# Mutating a minibinder against a probable chorismate pyruvate-lyase

The target is the probable chorismate pyruvate-lyase of Halorhodospira halophila.

Target sequence: MREHAAWQPQAAAWRPGVAVVPGRPAPAVQRLLTERGSLTARLERLGPVRVHVLREAWQRPAPDEGVALELPVGRHAWLREVVLDCEGGPTIYARSIVPDRLLGPLARLPRLGERPLGRLLFSAADVQRGPLAVARLRGREPLVRWLRGHGLPSPAGGWARRSTLSVAGRRLLVTEVFFPEGVEGER

Starting binder sequence: DEDIEEELELIEEQIEYLEELIPKIEDEEIAESLSKVKDILKSIAENTSDLEILEEIHNILIVLVAMAERDLNRQAQ

Predicted structure:
């Protein structure tokens, strides 16, 4: 158990949209950053998507994640971290925090926000996505340091986004990191 | 040291963003508290060359920004 990990934020220098962030992502990345529907479905248009699960656990979220979800201090949630590989697109790290026990086991990360997965457990509404936060990654953000601690290549030069999703009034947090072109998991 | 300079740059970016957010917070007690803590952290960052301390200041500032954003989101609802 890593006590310092519980204090380490999982954030970047978030801003409310791509237009207010210095720099310009490649067009394909910009489309992914602004995708408000299923990210997995969008990636599948580029080619087959493979999912590599790094970690799943019931644990306390990072402090900034708890604040973003308005959770009481010490509340546990289902944490899931994955890497998505797609031949026609960027490598993506995705992290979800799911406080609600009914959503945790059923919230398959690559499929969050996809229809028709929510029909059985939700009040028949589409998943609603809250405001997107976007950041360009430069290399010393807490999120970047966290990823390097997992042995992943540096995401510096890439982009990140974060948003809250609401499913039948129950909130979860999704953070995605879009690695720069040429960064692969082959090491 | 380049690592220290880079960390200070990120700290300054978070401080600037927090300074943009604080005037928008309607709860004056929360706004004043965030401003006071921000000023203390800025002062500490300007007077240390310990990278570990700077990284902790950066972590704390990230949480302060998240708190400011939470309050602003509540105001918009």
């Amino acid at each position: 158990m890593r006590e310092h990990a519980a204090w380490q934020p999982q954030a970047a220098a978030w801003r409310p949209g791509v237009a207010v962030v210095p720099g310009r992502p490649a067009p394909a990345v910009q489309r992914l950053l602004t995708e408000r529907g299923s990210l997995t479905a969008r990636l599948e248009r580029l080619g087959p998507v493979r999912v590599h699960v790094l970690r799943e656990a019931w644990q306390r979220p990072a402090p900034d994640e708890g604040v973003a979800l308005e959770l009481p201090v010490g509340r546990h949630a289902w944490l899931r971290e994955v890497v998505l590989d797609c031949e026609g697109g960027p490598t993506i790290y995705a992290r979800s925090i799911v406080p609600d026990r009914l959503l945790g086991p059923l919230a398959r990360l690559p499929r969050l926000g996809e229809r028709p997965l929510g029909r059985l457990l939700f009040s028949a509404a589409d998943v609603q996505r809250g405001p997107l936060a976007v950041a360009r990654l430069r290399g010393r953000e807490p999120l970047v340091r966290w990823l390097r601690g997992h042995g992943l290549p540096s995401p510096a030069g890439g982009w990140a986004r974060r948003s809250t999703l609401s499913v039948a009034g129950r909130r979860l947090l999704v953070t995605e990191v879009f690695f720069p072109e040429g960064v692969e998991g082959e090491r | 040291d380049e690592d220290i300079e880079e960390e200070l740059e990120l700290i300054e970016e978070q401080i600037e963003y927090l300074e943009e957010l604080i005037p928008k917070i309607e709860d004056e007690e929360i706004a004043e508290s965030l401003s006071k803590v921000k000023d203390i952290l800025k002062s500490i960052a300007e007077n240390t060359s310990d990278l570990e301390i700077l990284e902790e200041i950066h972590n704390i500032l990230i949480v302060l920004v998240a708190m400011a954003e939470r309050d602003l989101n509540r105001q918009a609802q």

All structures and changes in binding described here are computed predictions, and none has been checked by experiment.

## I62S

What happens when the starting binder, the initial reference, receives I62S in helix 3?

No change in binding is predicted. Neither the isoleucine nor the smaller, polar serine gives a binder that can be placed reliably on the target, so there are no contacts to compare. The starting design remains the reference.

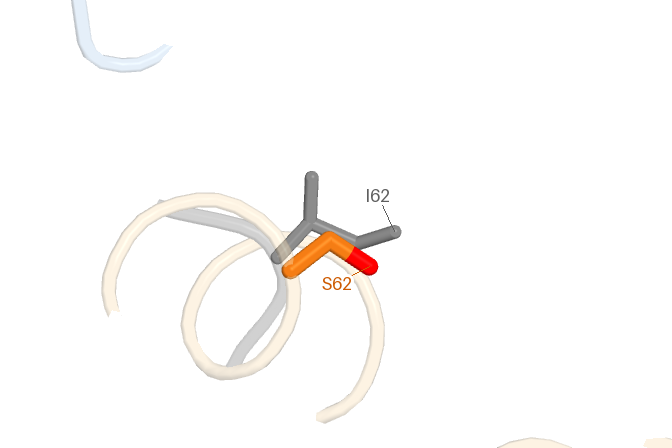
I62S, with the old binder overlaid on the new pose, the old side chain gray and the new one orange; target residues, blue in close-ups, are too distant to be drawn here. Throughout, dashed lines are the polar contacts of just the one model drawn; only those that persist from model to model count as bonds in the text.

## Q14E

How does Q14E, in helix 1, affect the binder?

It brings a large predicted gain. The binder now has a well-defined position, with its E14 lying against the target's A13 and forming a salt bridge with the target's R15. Glutamate is about the size of glutamine but negatively charged, so pairing with this loop arginine probably anchors the helix. This mutant becomes the reference.

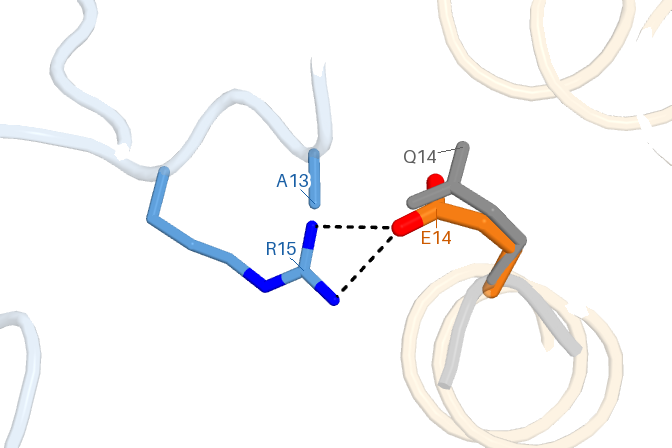
Q14E beside target residues A13 and R15.

## L51W

What does L51W do in helix 3?

It is predicted to impair binding and is dropped. Leucine only grazes the target's R140, whereas tryptophan rests against it. Meanwhile, R140 loses its salt bridges to the binder's E7 and E55 and pairs with the binder's D3 and E6 instead. The bulky ring may push the arginine into a less favorable arrangement.

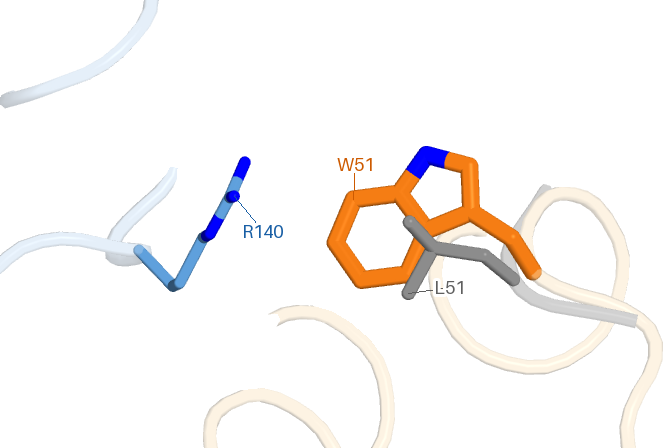
L51W beside target residue R140.

## H58L, N59W and A66V

How do H58L, N59W and A66V fare together in helix 3?

The result is a large predicted loss, and the reference stands. In the reference, N59 touches the target's P9 and hydrogen-bonds to its R145, A66 meets the target's V67, and H58 makes only glancing contact. The more hydrophobic mutant has no dependable placement. Losing the hydrogen bond or adding bulk could matter, but the mutations cannot be judged separately.

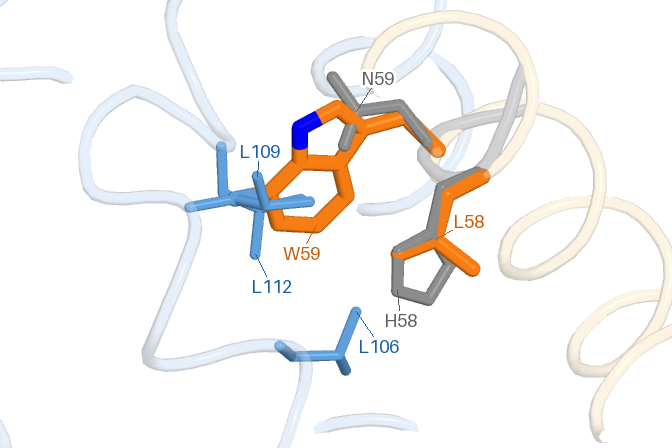
N59W and H58L with target residues L106, L109 and L112, the old binder overlaid on the new pose.

## I60V

What follows from shortening a helix 3 side chain with I60V?

Predicted binding is essentially unchanged. Isoleucine touches the target's W7, while valine, one carbon smaller, keeps no lasting contact. That interaction appears to contribute little, and the reference retains I60.

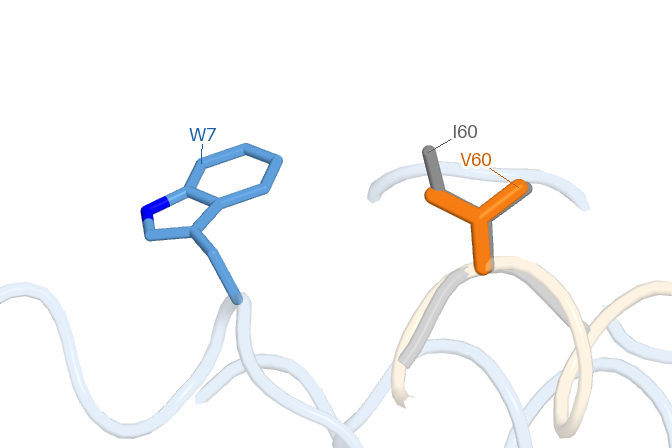
I60V beside target residue W7.

## E14F, N59M and I60M

How does the binder respond to E14F in helix 1 with N59M and I60M in helix 3?

The combination is predicted to impair binding severely and is discarded. No reliable complex emerges. Phenylalanine cannot reproduce E14's salt bridge to the target's R15, and methionine is a poor substitute for N59's hydrogen bond to the target's R145. Either could contribute, as could the change beside the target's W7 at binder position 60.

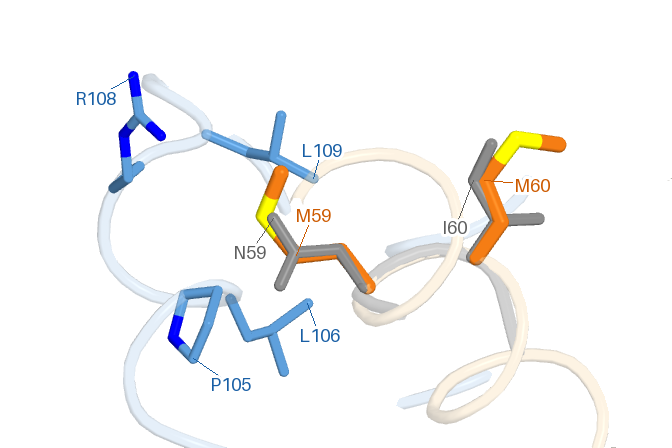
N59M and I60M with target residues P105, L106, R108 and L109, the old binder overlaid on the new pose.

## E14V, E56W and H58Q

What comes of combining E14V in helix 1 with E56W and H58Q in helix 3?

A large loss is predicted, so none is kept. The binder's position becomes uncertain. Its E56 and H58 only brush the target in the reference, which makes removal of the salt bridge to the target's R15 a plausible cause, although the new tryptophan might also interfere.

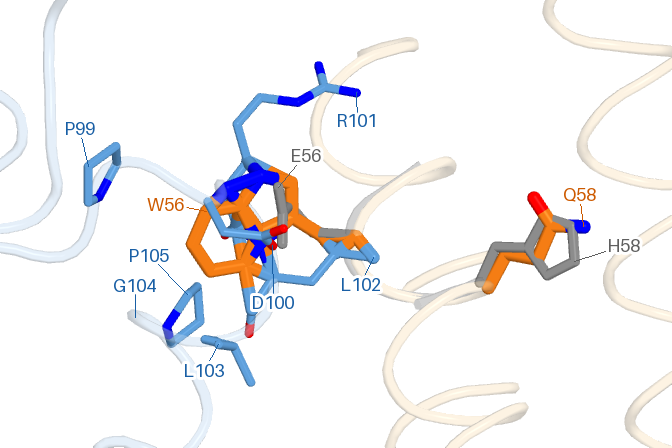
E56W and H58Q with target residues P99 through P105, the old binder overlaid on the new pose.

## I4V, L10M and N59Y

What is the effect of I4V and L10M in helix 1 with N59Y in helix 3?

They are predicted to improve binding, and all three enter the reference. Where asparagine reaches the target's P9 and R145, tyrosine nestles among its W7, P9, A11, P63, D64 and P142, hydrogen-bonding to both the backbone and side chain of D64. An aromatic ring suits these proline-rich surroundings, and the hydroxyl offers the aspartate a partner.

The binder's M10 keeps leucine's contact with the target's R140 and extends to its R138 and E141, while the binder's V4 stays off the interface. Tyrosine changes the contacts most, but this mutant does not isolate its share of the gain.

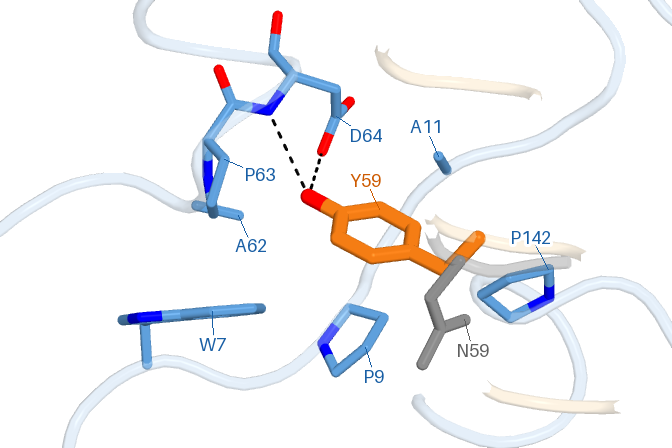
N59Y among target residues W7, P9, A11, A62, P63, D64 and P142.

## E52Q, Y59N and R74N

How do E52Q, Y59N and R74N, all in helix 3, change the picture?

They produce a predicted loss and are set aside. Asparagine 59 recovers its hydrogen bond to the target's R145 but gives up most of tyrosine's packing and its bonds to the target's D64. At binder position 74, a salt bridge to the target's E70 becomes a hydrogen bond. Both changes may cost something, while position 52 has no persistent contact in either form.

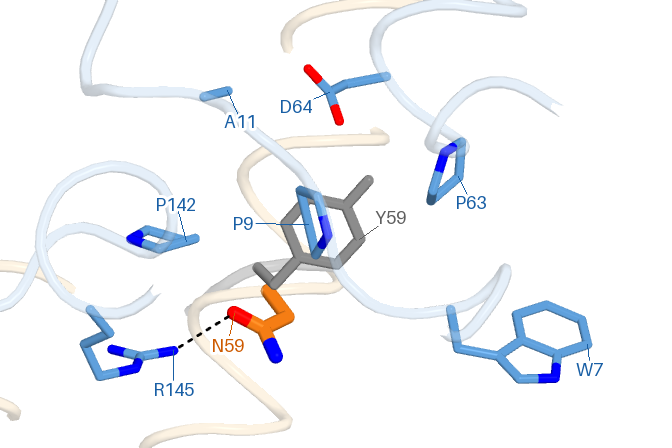
Y59N among target residues W7, P9, A11, P63, D64, P142 and R145.

## I30F, I62N and R70Q

What happens with I30F in helix 2 plus I62N and R70Q in helix 3?

This mutant shows a large predicted loss and is not retained. In the reference, I62 lies against the target's A11, A12 and P142, and R70 against its V67 and E70. The mutant cannot be placed with confidence. Asparagine may suit that nonpolar patch poorly, and glutamine lacks arginine's reach and charge. I30 lies outside the interface, but a larger residue there could disturb the binder's fold.

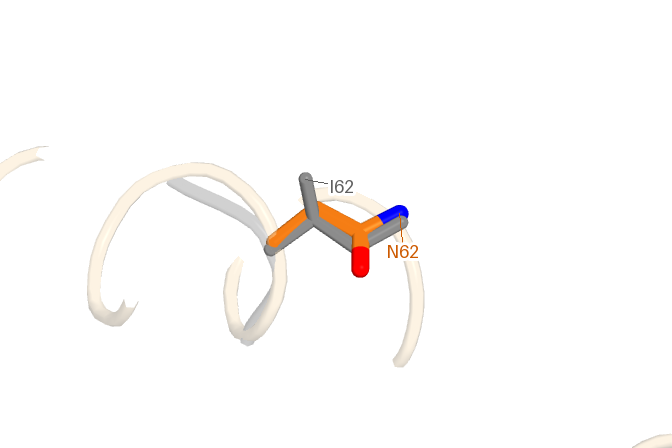
I62N, with the old binder overlaid on the new pose and no target residue near enough to draw.

## Y17F, E52A and E56Y

Where do Y17F in helix 1 and E52A and E56Y in helix 3 leave the design?

Predicted binding stays about level, and the reference is kept. Phenylalanine preserves tyrosine's contact with the target's R15 and adds its P16, suggesting that this hydroxyl is dispensable. The binder's Y56 newly reaches the target's M1, and position 52 still has no partner. Extra contacts do not necessarily bring a predicted gain.

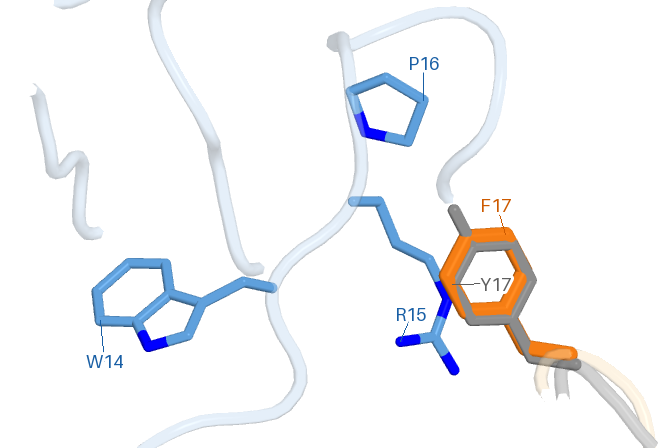
Y17F beside target residues W14, R15 and P16.

## E7T, P23G and E32S

What do E7T and P23G in helix 1 do alongside E32S in helix 2?

They yield a predicted gain, making this mutant the reference. The contacts do not readily explain it. Threonine 7 only skims the target's R140, where glutamate forms a salt bridge, although the binder's D3 now leans against that arginine. Positions 23 and 32 have no stable target contact before or after. Removing a helical proline might adjust the binder's shape, but that is untested on its own.

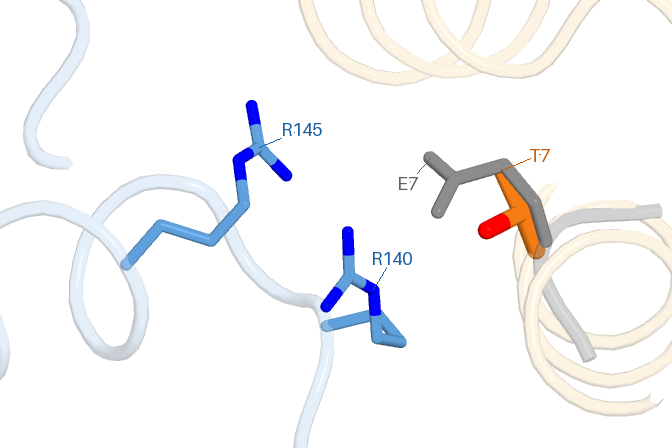
E7T with target residues R140 and R145.

## E13D, E14L and H58M

How does a mutant carrying E13D and E14L in helix 1 and H58M in helix 3 compare?

It is predicted to impair binding greatly, leaving the reference in place. The reference's E13 and E14 form salt bridges with the target's R138 and R15, respectively, while H58 is marginal to the interface. Aspartate shortens one acidic side chain and leucine removes the other charge, which may explain why the mutant finds no trustworthy position.

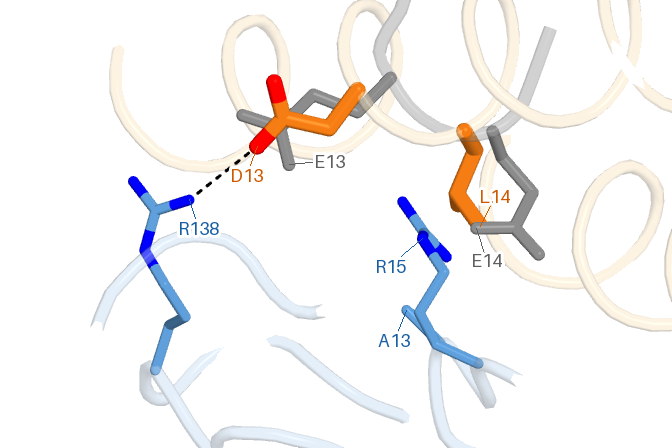
E13D and E14L with target residues A13, R15 and R138.

## Y17S, Y59L and V63H

What results from Y17S in helix 1 with Y59L and V63H in helix 3?

The predicted loss is large, and the mutations are dropped. The complex is no longer well defined. Serine removes the ring lying against the target's R15, leucine cannot make tyrosine's hydrogen bonds to the target's D64, and histidine adds polar bulk where valine meets the target's P63 and D64. Any of these could contribute.

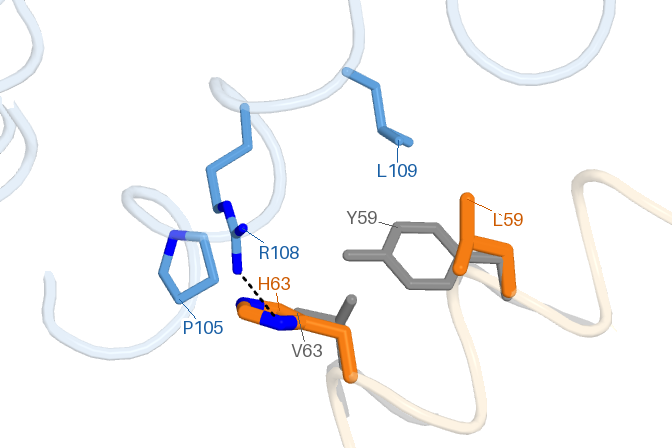
Y59L and V63H with target residues P105, R108 and L109, the old binder overlaid on the new pose.

## M10Y, Y59V and V63H

What if V63H comes with M10Y in helix 1 and Y59V in helix 3?

Again a large loss is predicted, and the reference holds. Flexible M10, which touches the target's R140 and E141, becomes a rigid aromatic residue, while valine is probably too short to fill tyrosine's place. V63H is shared with the previous mutant, but with no reliable placement and other mutations present, its role remains unclear.

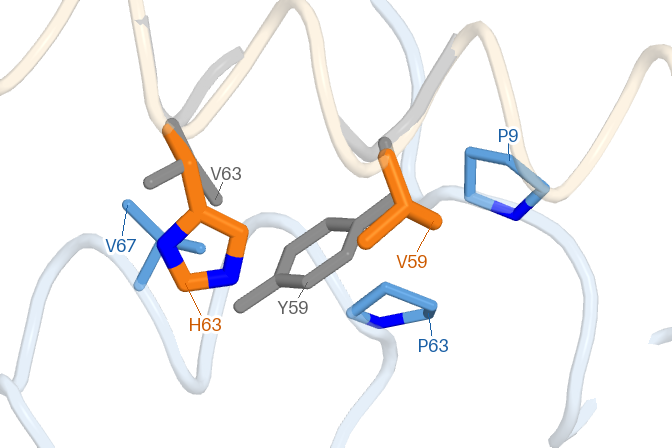
Y59V and V63H with target residues P9, P63 and V67, the old binder overlaid on the new pose.

## Y59Q

What does Y59Q, in helix 3, do by itself?

It causes a large predicted loss, so tyrosine stays. Glutamine still touches the target's P9 and P142, but loses its W7, A11, P63 and D64, including the hydrogen bonds to D64. This single mutation shows that position 59 matters in the model. The likely reason is that tyrosine both fills the site and carries a hydrogen-bonding group as far as the aspartate.

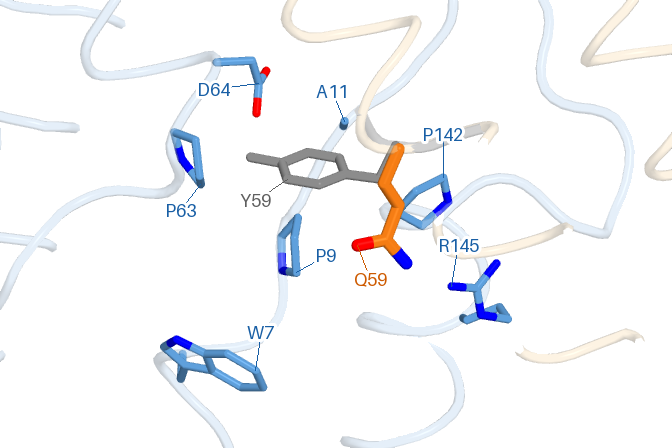
Y59Q among target residues W7, P9, A11, P63, D64, P142 and R145.

## H58F, Y59F and R70M

How does helix 3 take H58F, Y59F and R70M?

Together they are predicted to impair binding sharply and are not adopted. The mutant's placement is unreliable. Phenylalanine 59 keeps the ring but lacks the hydroxyl that bonds to the target's D64, consistent with a role for that group. However, R70M also removes a positive charge beside the target's E70, and H58F enlarges a peripheral residue, so the hydroxyl cannot take sole blame.

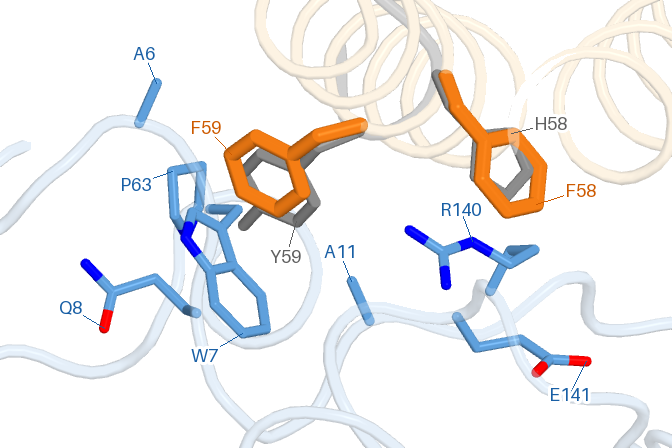
Y59F and H58F with target residues A6, W7, Q8, A11, P63, R140 and E141.

## S43N, Y59L and I60N

What is the outcome of S43N in helix 2 with Y59L and I60N in helix 3?

A large predicted loss leaves the reference unchanged. Like glutamine, leucine 59 retains only the target's P9 and P142. Nearby, the binder's I62 loses the target's P142, and the binder's V63 loses the target's D64. Positions 43 and 60 have no sustained target contact in either design, so the missing tyrosine is the likeliest cause, though effects on folding remain possible.

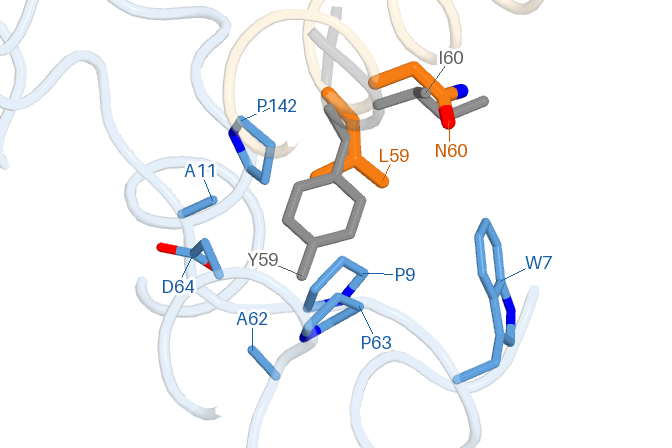
Y59L and I60N with target residues W7, P9, A11, A62, P63, D64 and P142.

## The resulting design

The best design overall carries I4V, E7T, L10M, Q14E, P23G, E32S and N59Y. It has a confidently modelled interface and a large predicted gain over the start.

Final binder sequence: DEDVEETLEMIEEEIEYLEELIGKIEDEEIASSLSKVKDILKSIAENTSDLEILEEIHYILIVLVAMAERDLNRQAQ

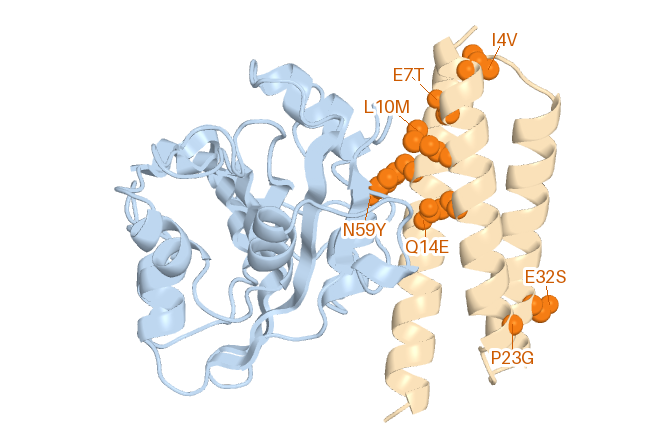
The whole final complex, with the target pale blue, the binder pale orange and side chains that differ from the start as orange spheres.

## What does this target want from a binder?

The predictions favor an acidic helix 1 facing the target's loop arginines. Glutamate at binder position 14, paired with the target's R15, has the clearest support, and an aromatic ring at 17 rests against the same arginine. The binder's E9 and E13 pair with the target's R138, while the binder's D3, E6 and M10 gather around the target's R140.

On helix 3, they favor tyrosine at 59, with its ring among the target's W7 and prolines and its hydroxyl within reach of the target's D64. The binder's nonpolar I62, V63, A66 and M67 cover the target's A11, P142, P63 and V67. Complementary charges flank them, with binder E55 pairing with target R140 and R145, and binder R74 with target E70. These supporting roles rest on modelled contacts and combined mutations, so they are less certain.

The predictions argue against removing the charge at binder position 14, replacing Y59 or placing tryptophan at 51. They favor matching charge, shape and hydrogen bonding over simply adding contact.